Editing an antibody Fv against a methylated-DNA methyltransferase

The target is methylated-DNA--[protein]-cysteine S-methyltransferase from the Parcubacteria group.

Target sequence (its residues carry no prefix): MEKEISFTERVQHLVRKIPSGETRSYKEVAIAAGSPGAARAVGTIMRNNYIPDIPCHRVVRSDGNVGGYNRGGTSRKEELLKKEGVDI

Starting Fv (heavy chain H: and light chain L:, each numbered sequentially): VH: QITLKESGPTLVKPTQTLTLTCTVSGFSLTGYAVHWIRQPPGKALEWLGVILGTGLKNYNAAFMSRLTITKDNSKNQVVLTMNNMDPVDTATYYCARDNLLLGAFDYWGQGTLVTVSS VL: DIQMTQSPSSLSASVGDRVTITCKASQDIRDLLAWYQQKPGKAPKLLIYDASKRHTGVPDRFSGSGYGTDFTFTISSLQPEDIATYFCQQSYSNPFTFGQGTKLEIK

Computed backbone of the complex, before any changes:
């Protein structure tokens, strides 16, 4: 029997698969997790994430602005993305 | 049924711009990513880039300066534009679908061979 | 870019044989690896994703394993319709990269 996983877990699984050198919007993650209207909830999950191998810095605003980051703010998030080759 | 089909010119002269259209059926472009991948004769596949359901784009840095991917959701079309074609760009070009969960391409078009020569 | 080195480049086997193909990544890609089957003149078909998960409708004779840099693809009992080129693909880092393929022939 397949166990239903939570929205939080689906978001975490999706974000883990974002390639280095790419980004996704909060809306894109919400759609892929099966809740198209839940972009704010994705944002909350990312802000509360401290699991090291989930690359939450790769989730950005849909308008292309980088947004906040719980491990050093916007400046640190931009630094990580530039290191990965993302054109900001 | 889910299909993707590439269409466009099969012969392009060096320096010209290639435009390929991927026409999709059986799914909405607002819900799935479409990637472009090519295969030069006798060589490994090369990933070119992706356009996501929201319109967000990611490109292979090796092609970024001359590559544009766009789409029209209402026409079910994804368009690849590649400037300044060279004979080394001779390849079969594919479009392929990804729902972002797989990190892989679950449906592919049949591909179209583009030859670049004078 | 992450290089994917696949071996062997070709192999010939009999119906019913166990066939093994390997793929090595130039850096740690965790389990973010897919395997495809491509028949002559046709588009690739997804068989395995996340190193070991069979895509829908893929026969259970196809399997994959590995984590990090070393990956294995296995056909447990080769069938005549399995004549194809097989290749791996990583999705850990942009750009996605592919192995050069293993051409499988049946004796």
């Amino acid at each position: 029997m397949e166990k239903e996983i939570s929205f939080t877990e689906r978001v975490q699984h999706l974000v883990r698969k974002i390639p280095s050198g790419e980004t996704r919007s909060y809306k894109e993650v919400a759609i892929a997790a099966g809740s198209p209207g839940a972009a704010r909830a994705v944002g909350t999950i990312m802000r509360n994430n401290y699991i090291p191998d989930i690359p939450c810095h790769r989730v950005v605003r849909s308008d292309g602005n980088v947004g906040g980051y719980n491990r050093g703010g916007t400046s640190r998030k931009e630094e990580l993305l530039k290191k990965e080759g993302v054109d900001i | 049924q889910i299909t993707l089909k590439e269409s466009g010119p099969t012969l392009v002269k060096p320096t010209q711009t290639l435009t390929l259209t991927c026409t999709v059926s059986g799914f909405s472009l607002t819900g799935y990513a479409v990637h472009w991948i090519r295969q030069p004769p006798g060589k490994a596949l090369e990933w070119l880039g992706v356009i996501l359901g929201t319109g967000l784009k990611n490109y292979n840095a090796a092609f970024m300066s001359r590559l544009t991917i766009t789409k029209d959701n209402s026409k079910n079309q994804v368009v690849l534009t590649m400037n300044n074609m060279d004979p080394v760009d001779t390849a079969t070009y594919y479009c392929a679908r990804d729902n972002l969960l797989l990190g892989a391409f679950d449906y592919w078009g049949q591909g179209t061979l583009v030859t670049v020569s004078s | 870019d992450i290089q994917m080195t696949q071996s062997p480049s070709s192999l010939s086997a009999s119906v019913g044989d166990r066939v093994t193909i390997t793929c090595k990544a130039s850096q740690d890609i965790r389990d973010l690896l897919a395997w495809y089957q491509q028949k002559p003149g046709k588009a690739p078909k997804l068989l395995i994703y996340d190193a070991s998960k069979r895509h829908t409708g893929v026969p259970d004779r196809f399997s994959g394993s590995g984590y990090g840099t070393d990956f294995t693809f296995t056909i447990s009992s080769l069938q005549p319709e399995d004549i194809a080129t097989y290749f791996c693909q990583q999705s850990y880092s942009n750009p996605f990269t592919f192995g050069q393929g293993t051409k499988l022939e049946i004796k």

All structures and binding effects described here come from computation, and none has been measured in an experiment.

1. T to Q at position H:54, in CDR-H2, is predicted to be neutral. The threonine hydrogen-bonds to E28 and rests against it. The longer glutamine lies along K27, E28 and I31, with a backbone hydrogen bond to E28. Covering more of this helix brings no clear gain, so the starting Fv remains the working design.

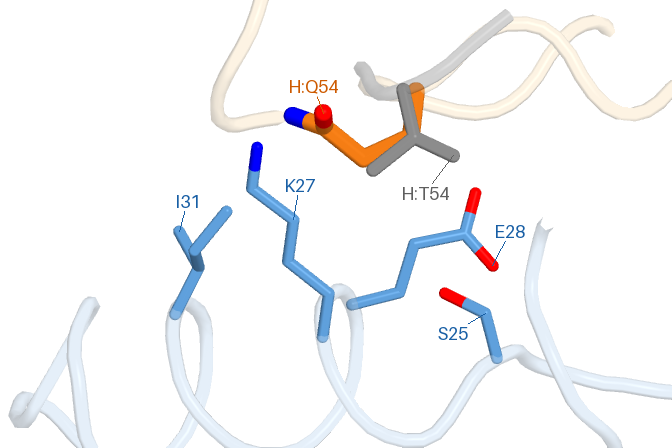
T to Q at H:54, with the old side chain in gray, the new one in orange, and target residues S25, K27, E28 and I31 in blue. These views use one predicted model apiece and draw its polar contacts as dashes; the text counts only contacts that most of the models share.

2. N to H at position L:94, in CDR-L3, leaves predicted binding about the same. Histidine can donate a hydrogen bond much as asparagine does, and it keeps both the bond to E22 and the backbone pairing with S20. The Fv shifts, taking H:T54 from E28 to S25. Asparagine stays.

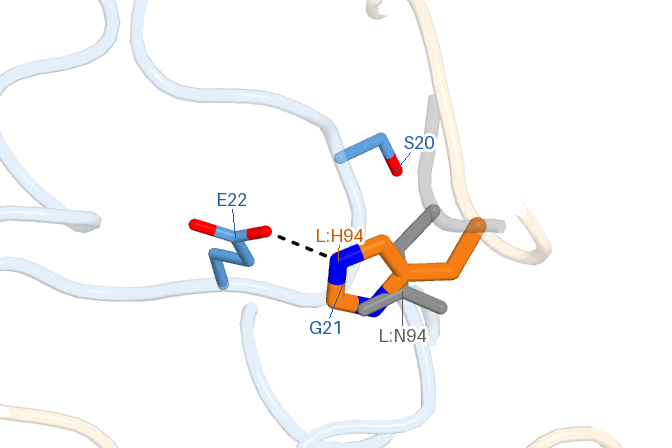
N to H at L:94, shown with S20, G21 and E22.

3. D to Y at position L:50, in CDR-L2, is predicted to be strongly deleterious. The aspartate forms a salt bridge with K17, whereas the tyrosine variant cannot be placed reliably on the target. Losing the negative charge opposite that lysine is the likely cause, and the edit is dropped.

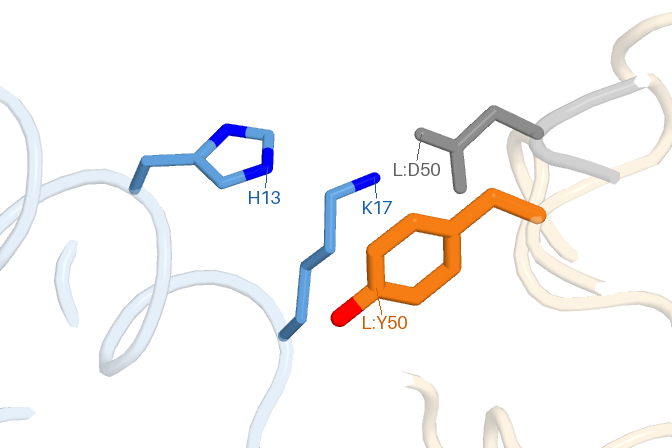
D to Y at L:50, shown with target residues H13 and K17.

4. L to H at position L:32, in CDR-L1, is computed to be favorable. Leucine only grazes R16 and K17, while histidine settles against R16, and nearby L:R30 gains a salt bridge with D53. A flat, polar ring plausibly suits an arginine neighbor better than a branched hydrocarbon does. This edit enters the working design.

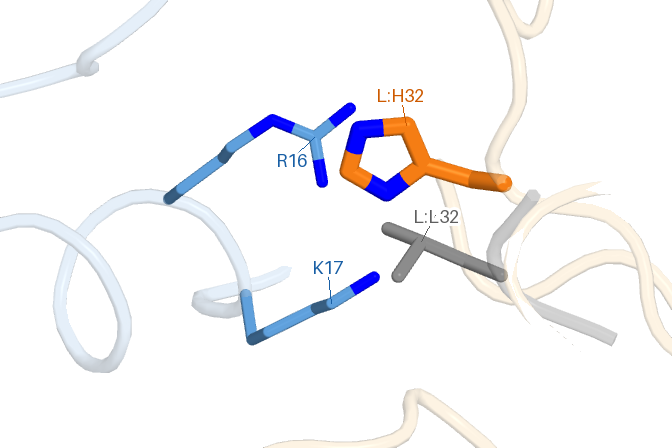
L to H at L:32, shown with R16 and K17.

5. L to F at position H:52, in CDR-H2, makes little predicted difference. Leucine leans on R24, and phenylalanine instead meets E22 and T23 in a shifted pose. H:T54 exchanges E28 for S25 and V60, H:L56 reaches T23, and H:N58 leaves E22. The gains and losses appear to cancel, and leucine is retained.

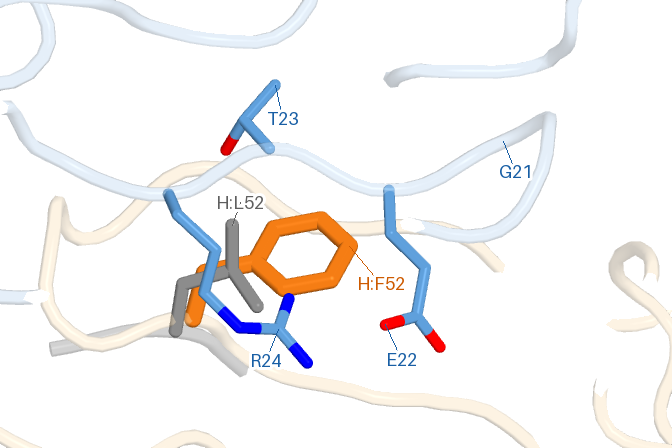
L to F at H:52 with G21 through R24, the old binder overlaid on the new pose.

6. G to D at position H:31, in CDR-H1, is predicted to strengthen binding. Glycine has no lasting contact with the target, but aspartate forms a salt bridge with K27 and touches I31. The pose adjusts: H:L52 moves from R24 to E22 and T23, and H:T54 hydrogen-bonds to T23 instead of E28. Giving the lysine an acidic partner probably drives the gain. The working design now carries H:D31 alongside L:H32.

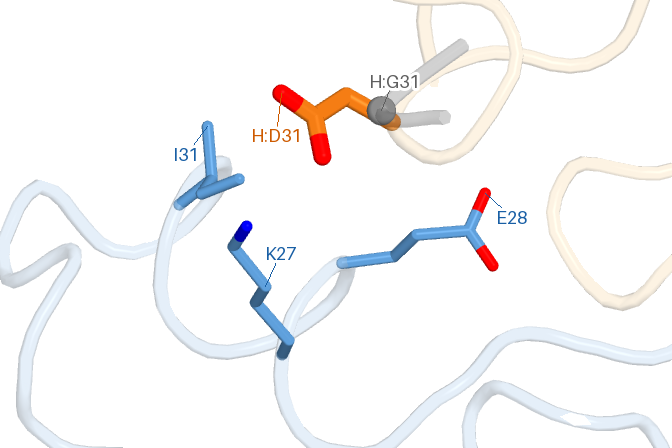
G to D at H:31 with K27, E28 and I31, the old binder overlaid on the new pose.

7. D to R at position L:50 is predicted to impair binding severely. The acid that pairs with K17 becomes a base, and no dependable bound arrangement emerges. Repulsion may contribute, although uncharged tyrosine also fares badly here, which points to the missing salt bridge as the shared problem. Aspartate stays.

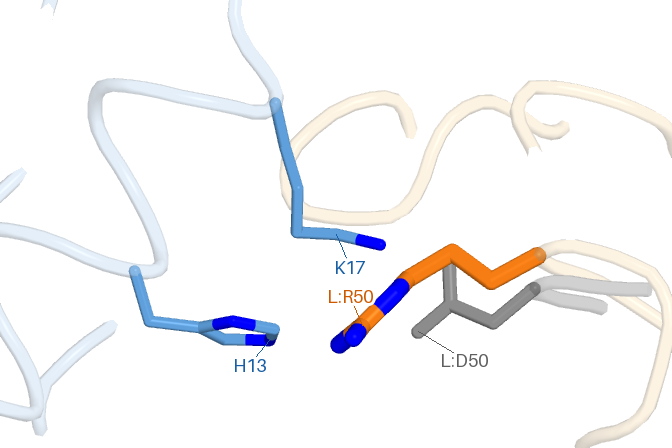
D to R at L:50 with target residues H13 and K17, the variant overlaid on the earlier pose.

8. T to W at position H:54 is computed to be highly unfavorable and is discarded. In the working design, threonine hydrogen-bonds to T23 and nestles among R24, S25 and V60. With tryptophan, the placement of the Fv becomes uncertain. Flexible glutamine is tolerated in the starting design, so the rigid bulk of the indole may be what this spot cannot accommodate.

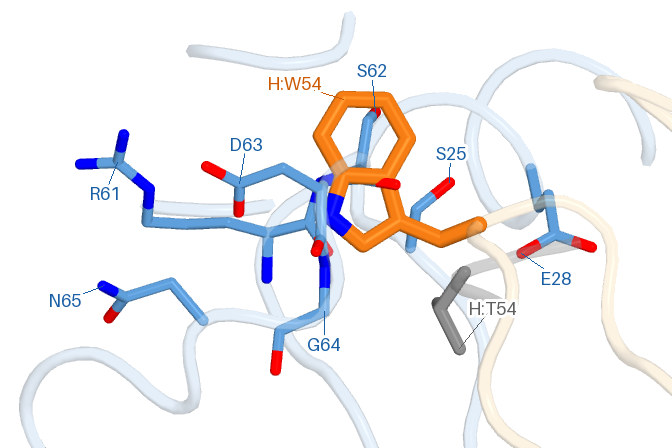
T to W at H:54 with S25, E28 and R61 through N65, the variant overlaid on the earlier pose.

9. V to Q at position H:50, in CDR-H2, is predicted to weaken binding greatly. Valine sits against E22, whereas glutamine only brushes E22 and R24. The Fv shifts, returning H:L52 to R24 and H:T54 to E28, and the salt bridge from H:D31 to K27 breaks. The compact valine seems to support the pose that allows that bridge, and it is kept.

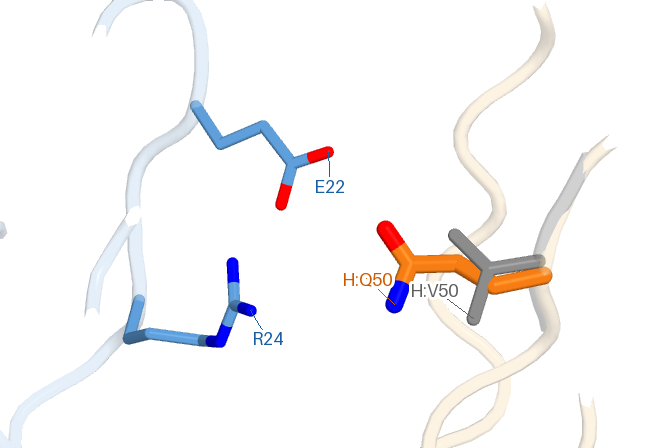
V to Q at H:50 with E22 and R24, the old binder overlaid on the new pose.

10. G to R at position H:53, in CDR-H2, is predicted to be very deleterious. Glycine makes only glancing contact with E28 and S62, and the arginine variant yields no trustworthy complex. Although E28 offers an opposite charge, there may be too little room for arginine, or the loop may need glycine's backbone freedom. The working design is unchanged.

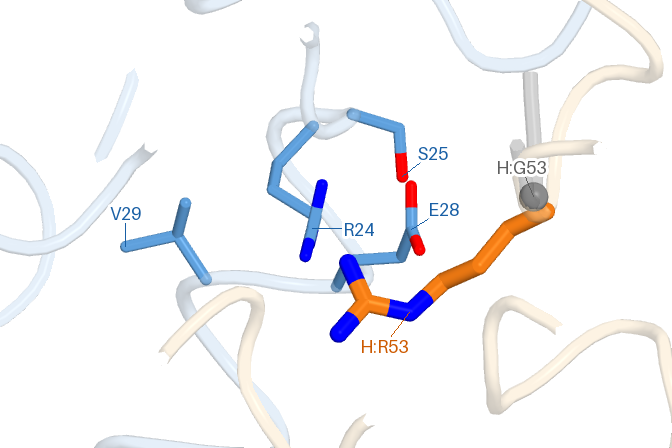
G to R at H:53 with R24, S25, E28 and V29, the variant overlaid on the earlier pose.

11. N to D at position L:94 is computed to be strongly unfavorable. The backbone pairing with S20 and the packing against G21 and E22 survive, but the hydrogen bond to E22 gives way to a close approach of negative charges. Elsewhere, H:T54 loses its bond to T23 and H:L56 leaves V86. Since histidine is tolerated and aspartate is nearly the shape of asparagine, the position probably needs a hydrogen-bond donor. The edit is not kept.

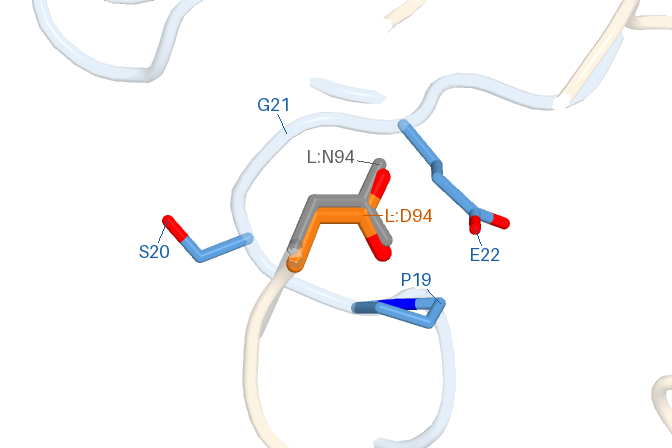
N to D at L:94, shown with P19 through E22.

12. G to Q at position H:53 is predicted to weaken binding. Where glycine lies near E28 and S62, glutamine merely skims A32, and the Fv moves. L:R30 gains a salt bridge with D53, but H:D31 loses both K27 and I31. Together with the arginine result, this suggests that long side chains fit poorly here, so glycine remains.

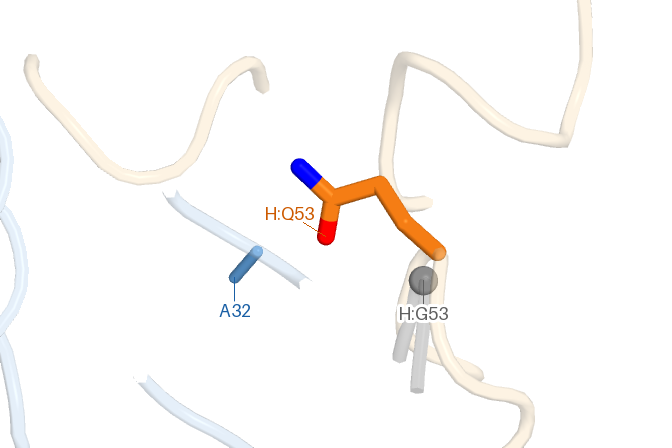
G to Q at H:53 with A32, the old binder overlaid on the new pose.

13. L to P at position H:102, in CDR-H3, is predicted to impair binding sharply and is set aside. Leucine hardly reaches K17 and proline makes no persistent contact, so the damage looks indirect. H:L100 leaves L14 and K17 and meets R24, while H:T54 loses its bond to T23. Proline's constrained backbone may reshape the loop, and a new salt bridge from L:D31 to K17 does not compensate.

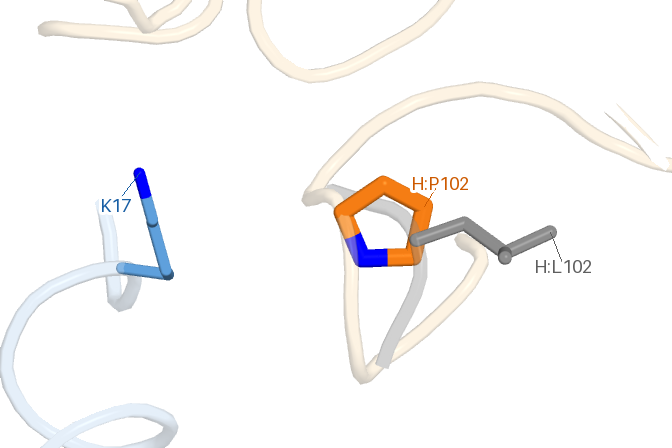
L to P at H:102, shown with K17.

14. G to Q at position H:103, in CDR-H3, is computed to be unfavorable. Glutamine turns a marginal contact with K17 into real packing, and H:L101 gains a backbone hydrogen bond to the same lysine. These contacts do not explain the result. The working design keeps glycine.

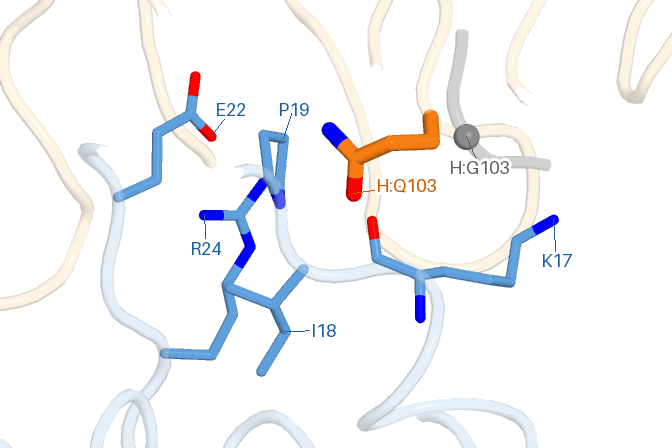
G to Q at H:103, shown with K17, I18, P19, E22 and R24.

15. L to Y at position H:52 is predicted to be highly deleterious and is dropped. Leucine lies against E22 and T23. Tyrosine keeps E22 and hydrogen-bonds to the backbone of G21, but it gives up T23, as does the hydrogen bond from H:T54. Phenylalanine is neutral in an earlier working design, so ring size alone is a doubtful explanation. Accommodating the hydroxyl at the ring's tip may draw the loop off T23.

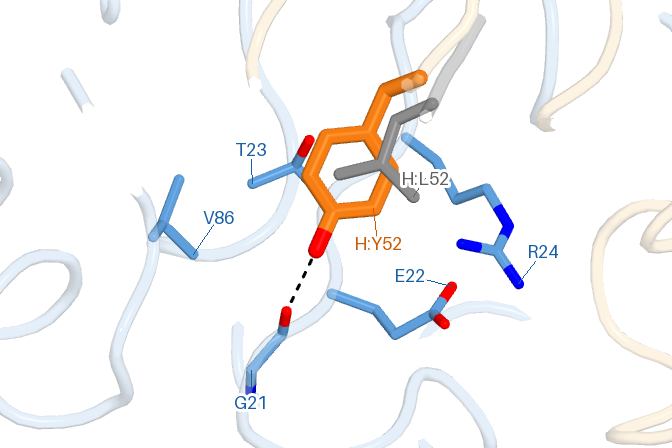
L to Y at H:52, shown with G21 through R24 and V86.

16. L to S at position H:52 is predicted to improve binding. In place of leucine's packing against E22 and T23, serine hydrogen-bonds to both the backbone and the side chain of T23. Neighboring H:G53 gains a backbone hydrogen bond to E28. A hydroxyl held close to the main chain apparently matches this polar stretch better than a hydrocarbon or the distant hydroxyl of tyrosine. Serine joins the working design.

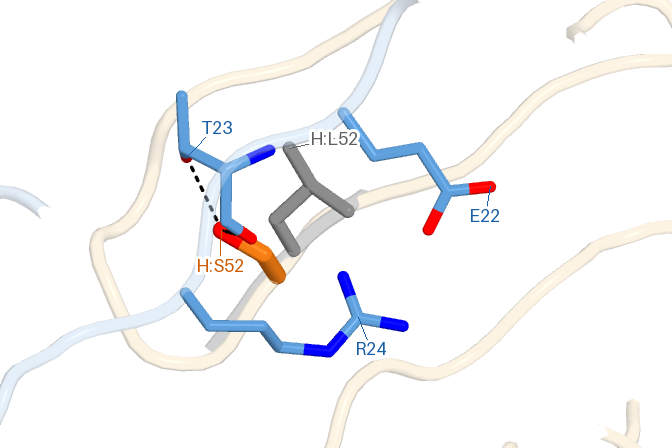
L to S at H:52, shown with E22, T23 and R24.

17. D to F at position L:50 is computed to be very unfavorable. Phenylalanine rests against K17 but cannot replace the salt bridge. The heavy chain also loses the contacts of H:D31 with I31, H:G53 with E28, and H:L100 with V29. As with tyrosine and arginine, the inference is that K17 needs a negative partner here. Aspartate is retained.

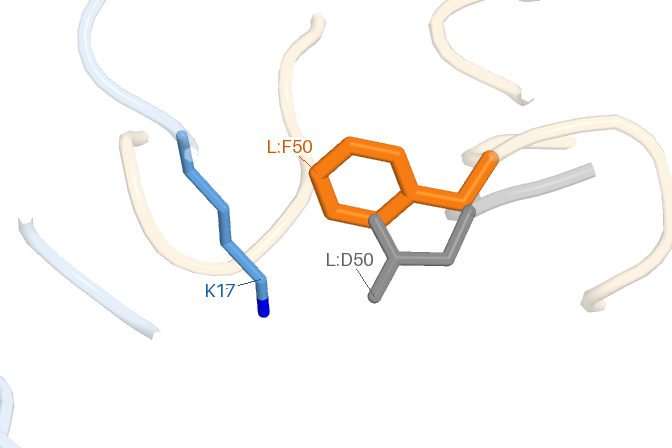
D to F at L:50, shown with K17.

The best design overall combines L to H at position L:32, G to D at position H:31 and L to S at position H:52. It is predicted to bind far better than the starting Fv, and its interface is modelled with confidence.

Final sequence: VH: QITLKESGPTLVKPTQTLTLTCTVSGFSLTDYAVHWIRQPPGKALEWLGVISGTGLKNYNAAFMSRLTITKDNSKNQVVLTMNNMDPVDTATYYCARDNLLLGAFDYWGQGTLVTVSS VL: DIQMTQSPSSLSASVGDRVTITCKASQDIRDHLAWYQQKPGKAPKLLIYDASKRHTGVPDRFSGSGYGTDFTFTISSLQPEDIATYFCQQSYSNPFTFGQGTKLEIK

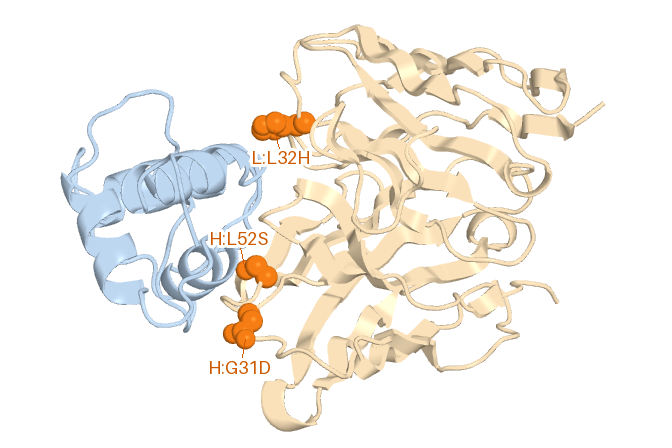
The whole final complex, with the target in pale blue, the binder in pale orange and the side chains that differ from the start as orange spheres.

Against this target, the predictions favor acidic side chains opposite the helical lysines, with L:D50 facing K17 and H:D31 facing K27. Histidine is preferred to leucine at L:32, although its contact with R16 is not prominent in the final complex. Hydrophobic packing comes from H:L100 and H:L101 around L14, from L:F96 on P19, and from H:L56 against V86 and I88, though none of these positions is tested by an edit.

Along the target loop from S20 to S25, the predictions favor compact side chains and well-placed hydrogen bonds. That means serine at H:52 and threonine at H:54 for T23, valine at H:50 against E22, and a donor such as asparagine or histidine at L:94, whose backbone also pairs with S20.

They disfavor removing the acid at L:50, placing an acid beside E22 at L:94, and introducing glutamine at H:50, tyrosine at H:52 or tryptophan at H:54. They also favor keeping H:G53, H:L102 and H:G103, where the tested replacements weaken predicted binding even though the residues replaced scarcely touch the target.